Biochemist: The target is an Lrp/AsnC family transcriptional regulator from Aggregatibacter actinomycetemcomitans: VRFIQVFADSIIPNFYVVYFLYWKDQHALHPKKLNCNLLVYVQGTFFEEDPELKERFIFEVKLIPQITECHLMAGSYDFILKMWVSDLEEFNSIKNKYLTKDIGIKTLKSEVSLKTVKSTTELPL

The starting binder is a nanobody: QVQLVESGGGLVQPGGRLRLSCAASGFTDDDYIMQWYRQSPGTERELVAAINGLNGRTDYGDSVKGRFTISRDNAKTTVYLEMNSLKPEDTATYYCSARYKGKYYWGRGTQVTVSS

Predicted structure:
């Protein structure tokens, strides 16, 4: 495995571009993937508490179809997003347009999923 | 350059309806998020409804869900708030806001008063 560690956003273009192009070439014959070729998890923190900025964050996240989950977290980061995008260019576009200081976001850390080992909506009994 | 102008406010009886409009100028595409906020004197400003201009997705505050509908007309670059089953608690100044090309813009507000 070449890499599975989390990269800072400034590193994403170099390593993920090479990995993404390899992945995309393997799936070039699958245009019906609904433009969901890349799964990215984004962690972040907010600036100081501002109820209006937090409310903006919540509303705007709900309006972005590429964000399929958003959780407000306790601990070392304040939120986590699950995102499905067609490629890294789409991811960066969404990040630059929406995931900004104007909705209270201080820091972001993005992680590309290499393989989904398990995914279910069933709750344990 | 980017300007937002609200209209459609007024006085209405409880149970009545109103339609607010927010006309935007200075947009060159439909890649915006537009929002309605409201504020009564002595209260904090409340986000009421939002719409994504590209795809038409909407969301609502709990206090208005089921009664208010936000919609868009991109040919006119205008967003509407259809307010039904109005209550005295809906009395407020309603502000249009837009997120466009990474920046926020605000209108001047329009007054809605729900009273018998």

Where do they meet?

Structural biologist: On target helices and loops spanning Glu52 to Pro65 and Ser93 to Ile103, where Phe59, Leu63 and Tyr98 offer nonpolar surface among charged residues such as Arg56 and Glu60. Numbering is sequential along each chain, with no antibody scheme. All structures and binding effects here are predictions, not experimental findings.

Biochemist: The first step changes the binder's Gln35 to Glu in CDR1 and Thr58 to Ser in CDR2. What happens?

Structural biologist: Predicted affinity increases, and the pair enters the incumbent, our best design so far. The contacts don't explain why. Gln35 hydrogen-bonds to target Glu60, whereas Glu35 rests against it, bringing like charges together. Position 58 only grazes target Leu63 either way. Neither substitution can be credited alone.

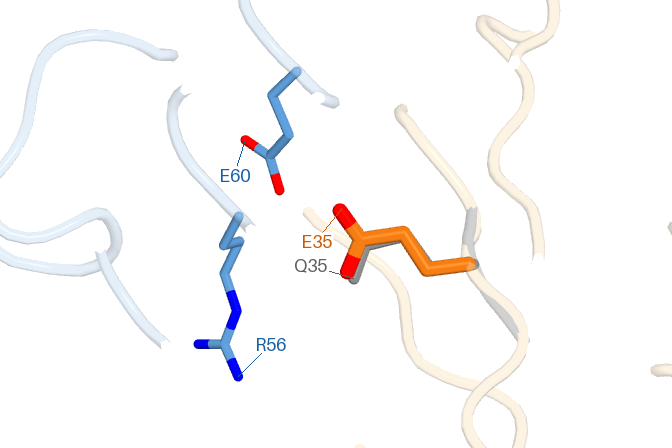
Gln35 to Glu near target Arg56 and Glu60, with the old binder overlaid on the new pose, the old side chain gray, the new orange and target residues blue. Throughout, dashed lines are the polar contacts of just the one model drawn; the text counts only contacts that most of the models share.

Biochemist: What about Ala50 to Leu in CDR2?

Structural biologist: Computed binding goes down sharply. Alanine lightly touches target Phe59 and Leu63, and the leucine variant cannot be placed reliably. There may be too little room for a larger side chain, so Ala50 stays.

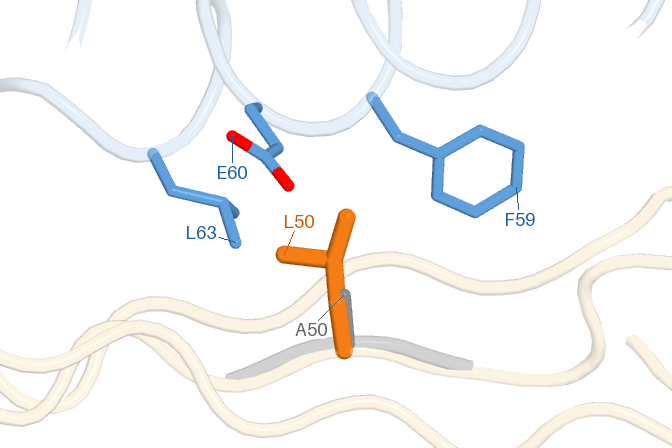
Ala50 to Leu, overlaid on the earlier pose, near target Phe59, Glu60 and Leu63.

Biochemist: And Tyr100 to Leu in CDR3?

Structural biologist: It ranks about level with the incumbent and isn't kept. Neither side chain holds a lasting target contact. Binder Asp31 loses a hydrogen bond to target Tyr98, apparently at little cost.

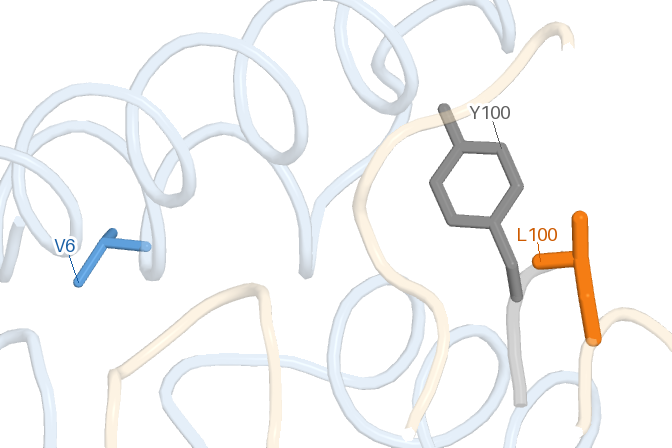
Tyr100 to Leu, with target Val6.

Biochemist: How do Leu54 to Glu in CDR2 and Arg99 to Phe in CDR3 fare together?

Structural biologist: They rank worse, and both are dropped. Position 54 has no stable partner before or after. Arg99 forms salt bridges with target Glu60 and Asp102, and hydrogen bonds to target Thr100 and the Tyr98 backbone. Phenylalanine lies against target Glu60, Tyr98 and Ile103 but cannot supply those polar links. That may outweigh new backbone hydrogen bonds from binder Gly102, though this step doesn't separate the substitutions.

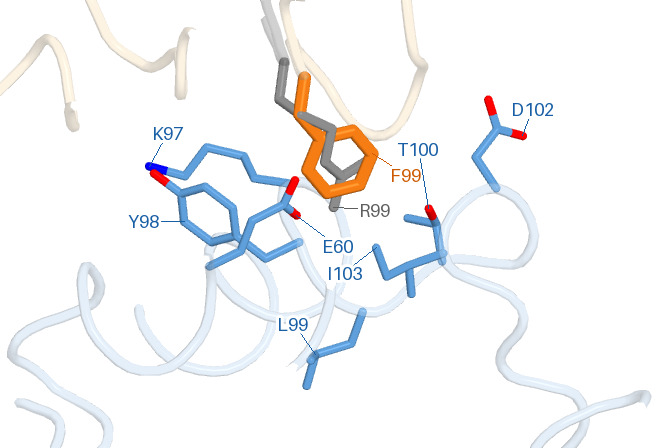
Arg99 to Phe among target residues including Glu60, Tyr98, Thr100 and Asp102.

Biochemist: What does Lys101 to Asp in CDR3 do?

Structural biologist: It brings a predicted gain and joins the incumbent. Neither residue contacts the target consistently, but the backbone of neighboring binder Gly102 gains a hydrogen bond to target Thr100. The charge reversal may act indirectly, by shifting the loop.

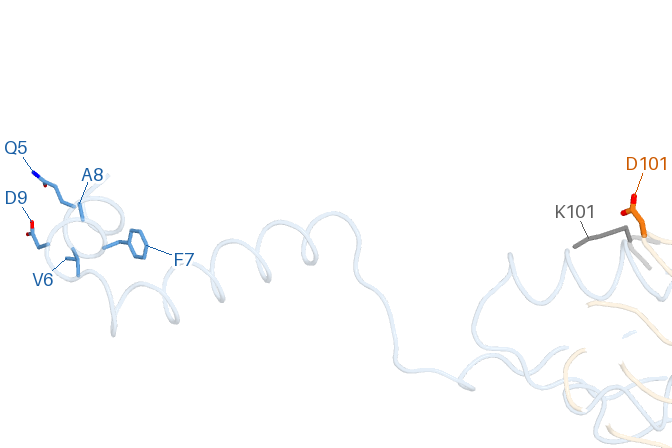
Lys101 to Asp, with target Gln5 through Asp9.

Biochemist: Suppose we change Asp59 to Trp in CDR2 and Tyr104 to Asn in CDR3?

Structural biologist: That variant is predicted to bind far more weakly, so the incumbent stands. Tryptophan keeps contact with target Phe59 but gives up the salt bridge to target Lys62. Asn104 still meets target Arg56 and Asp102, adding hydrogen bonds with the latter, while the binder's framework Tyr37 loses its packing and hydrogen bond with Arg56. Either substitution could be responsible.

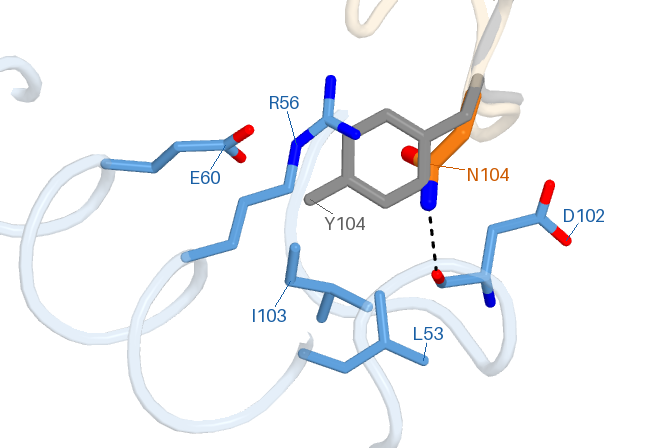
Tyr104 to Asn near target Arg56, Asp102 and Ile103.

Biochemist: What comes of Ile51 to Leu with Ser58 to Gly, both in CDR2?

Structural biologist: Predicted affinity decreases, and neither is retained. Both positions still only brush target Leu63, but binder Arg57 comes away from target Leu63 and Pro65, and binder Gly102 loses its hydrogen bond. Altered branching or glycine's flexibility might unsettle CDR2.

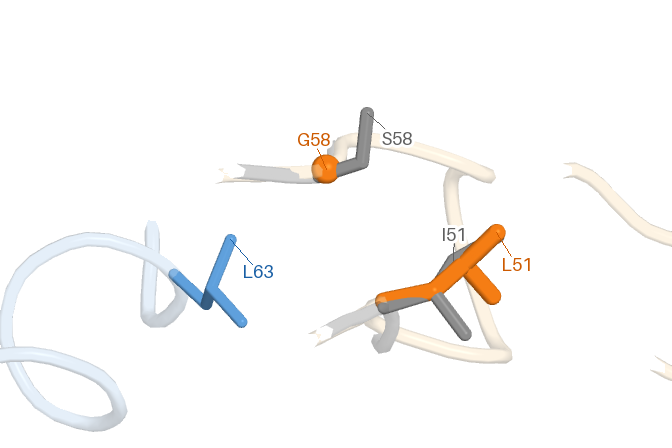
Ile51 to Leu and Ser58 to Gly beside target Leu63.

Biochemist: And Arg99 to Phe by itself?

Structural biologist: A large predicted loss, so arginine stays. Packing against target Glu60, Tyr98 and Ile103 survives, but the Glu60 salt bridge and the hydrogen bonds to target Tyr98 and Thr100 vanish. With the substitution isolated, the likely lesson is that filling this space cannot replace arginine's charge and hydrogen-bond donors.

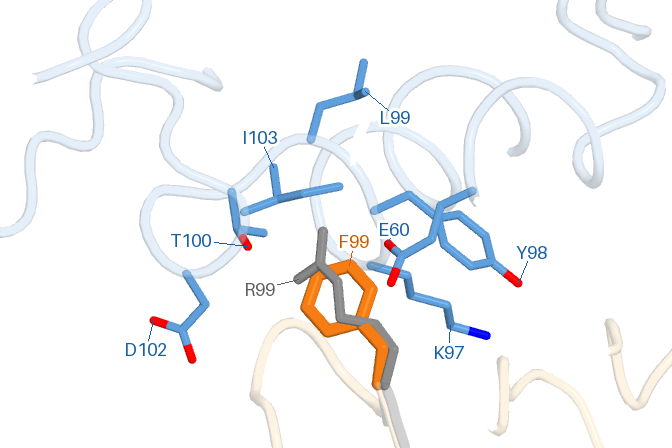
Arg99 to Phe, with target Glu60, Tyr98, Thr100 and Ile103.

Biochemist: How about Asn52 to Trp in CDR2?

Structural biologist: Computed binding goes down, and Asn52 remains. Asparagine hydrogen-bonds to the backbone of target Leu63. Tryptophan trades that for packing against target Leu63 and Pro65 and a hydrogen bond to target Tyr98. Meanwhile binder Arg57 loses Pro65 and binder Gly102 loses its bond, so the ring may disrupt more than it adds.

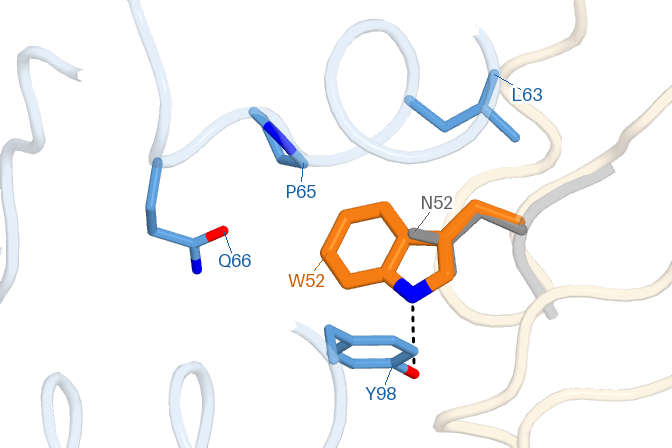
Asn52 to Trp near target Leu63, Pro65, Gln66 and Tyr98.

Biochemist: Take Ile33 to Thr in CDR1, with Ser58 to Lys. What follows?

Structural biologist: The design ranks far worse and is set aside. Ile33 nestles against target Glu60, Leu63 and Tyr98, whereas the smaller, more polar threonine scarcely reaches the first two. Position 58 stays marginal, and the hydrogen bond to the target's Leu63 backbone passes from binder Asn52 to Asn55. Lost hydrophobic packing is a plausible cause, although lysine may contribute.

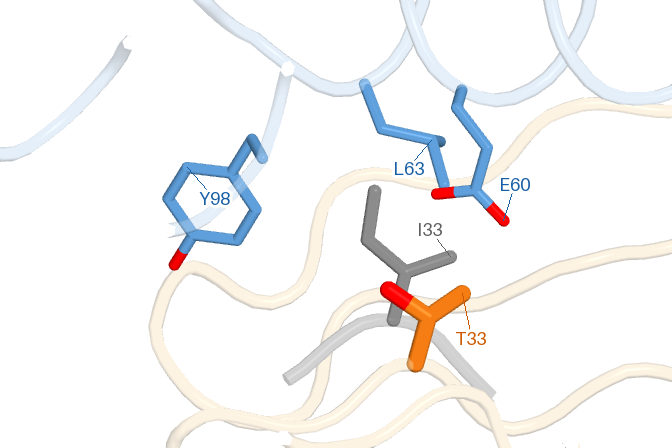
Ile33 to Thr facing target Glu60, Leu63 and Tyr98.

Biochemist: What happens with Ile51 to Gly?

Structural biologist: Predicted affinity decreases steeply, so isoleucine is kept. Both residues hardly touch target Leu63, yet other contacts rearrange. Despite some new CDR2 contacts, binder Ile33 loses target Leu63 and binder Asp59 loses target Phe59. Ile51 probably supports the loop's shape, which would also fit the earlier leucine variant.

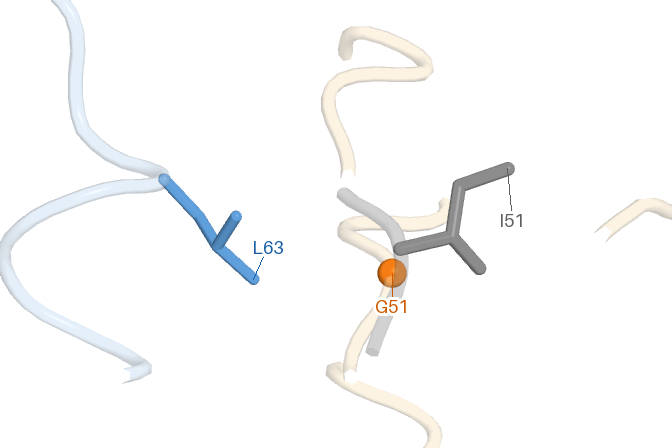
Ile51 to Gly beside target Leu63.

Biochemist: And reverting Glu35 to Gln?

Structural biologist: Computed binding is essentially unchanged, and Glu35 stays. Glutamine removes the like charge near target Glu60 but finds no regular partner. This hints that Ser58 mattered more in the first step, though the background has since changed.

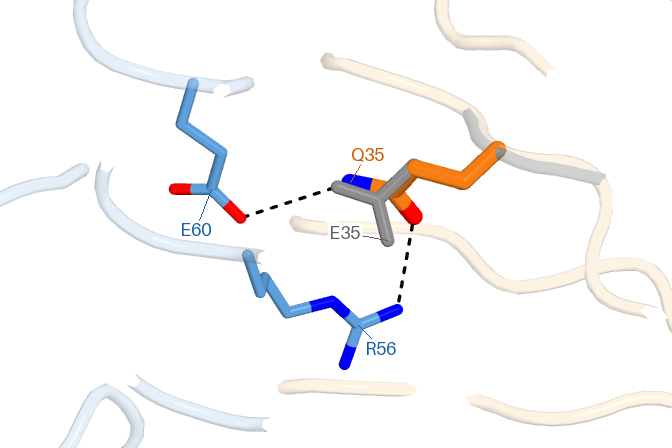
Glu35 to Gln near target Arg56 and Glu60.

Biochemist: What does Asn55 to Val in CDR2 give?

Structural biologist: No appreciable change in predicted affinity, so the incumbent holds. Asparagine skims target Leu63 and Pro65, while valine settles against Pro65. Binder Gly102 loses its hydrogen bond to target Thr100, perhaps offsetting that nonpolar contact.

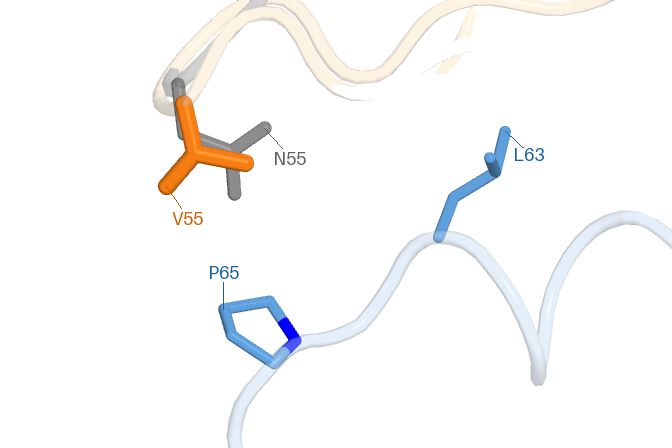
Asn55 to Val beside target Leu63 and Pro65.

Biochemist: How do Ser58 to Thr and Arg99 to Leu do together?

Structural biologist: The variant is predicted to bind more weakly, and neither carries forward. Position 58 remains at the fringe of target Leu63. Leu99 keeps only the packing against target Tyr98, losing arginine's salt bridge and hydrogen bonds. That echoes phenylalanine, though threonine's share is unknown.

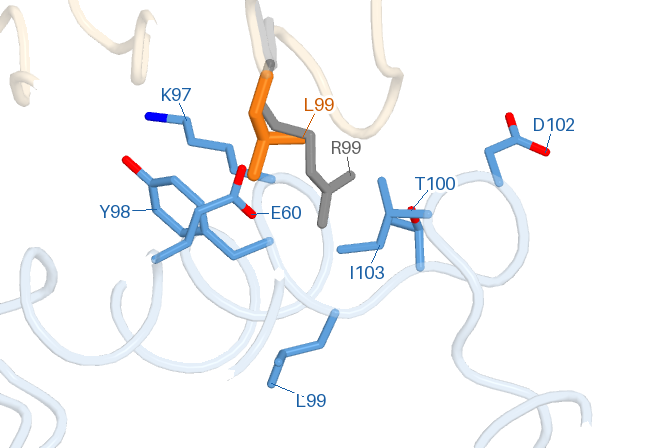
Arg99 to Leu, with target Glu60, Tyr98, Thr100 and Ile103.

Biochemist: What about Tyr104 to Ile?

Structural biologist: Computed binding goes up, making this the incumbent. Isoleucine preserves packing against target Arg56 and Asp102, and its backbone gains a hydrogen bond to Asp102. Binder Ile33 also reaches target Ile64, although binder Tyr37 loses its hydrogen bond to Arg56. A compact nonpolar side chain may seat better here. The Asn104 variant also has that backbone bond, so the bond alone guarantees nothing.

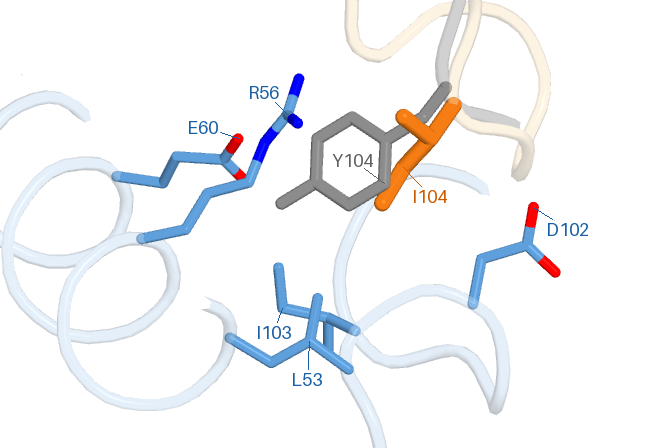
Tyr104 to Ile near target Arg56, Asp102 and Ile103.

Biochemist: And Asn52 to Gln with Asp59 to Leu?

Structural biologist: They rank about the same as the incumbent and aren't adopted. Gln52 rests on target Leu63 instead of hydrogen-bonding to its backbone. Leu59 extends contact from target Phe59 to Lys62 and Leu63. Elsewhere packing is both gained and lost, so the effects may cancel.

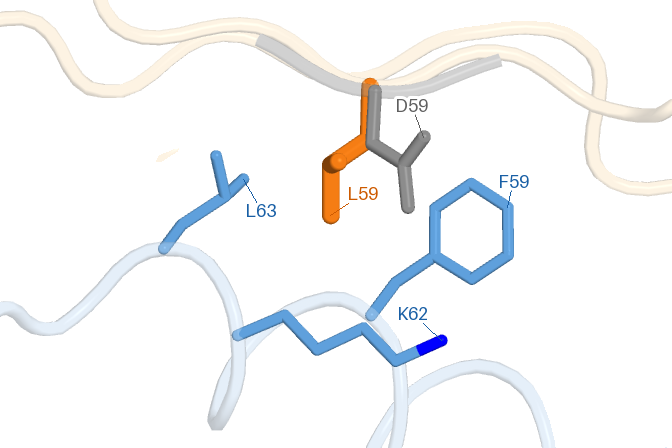
Asp59 to Leu facing target Phe59, Lys62 and Leu63.

Biochemist: Which design comes out best overall?

Structural biologist: The one carrying Gln35 to Glu, Thr58 to Ser, Lys101 to Asp and Tyr104 to Ile. It is predicted to bind far more tightly than the start, with a confidently modelled interface in which Glu35 forms a salt bridge to target Arg56. Its sequence is: QVQLVESGGGLVQPGGRLRLSCAASGFTDDDYIMEWYRQSPGTERELVAAINGLNGRSDYGDSVKGRFTISRDNAKTTVYLEMNSLKPEDTATYYCSARYDGKIYWGRGTQVTVSS

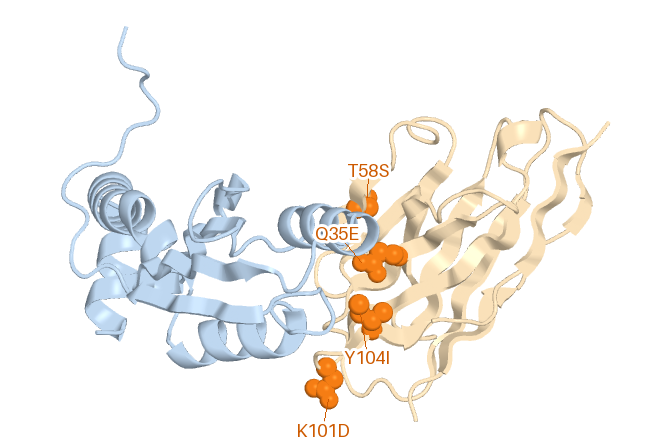
The final complex, with the target pale blue, the binder pale orange and side chains that differ from the start as orange spheres.

Biochemist: So what does this target want from a binder?

Structural biologist: The predictions favor arginine at binder position 99, pairing with target Glu60 and donating hydrogen bonds around target Tyr98 and Thr100. They also appear to favor hydrophobic Ile33 against target Leu63 and Tyr98, and they prefer isoleucine to tyrosine at 104, against target Arg56 and Asp102. Binder Asp31 and Arg45 add salt bridges to target Lys97 and Glu52 respectively, though neither is varied here.

Within the binder, the predictions favor a small residue at 50, a modest polar one at 52, and Ile51 and Asp101, which probably act indirectly. They argue against nonpolar replacements at 99, bulk at 50 or 52, and glycine at 51. Extra packing alone is no sure route to a predicted gain.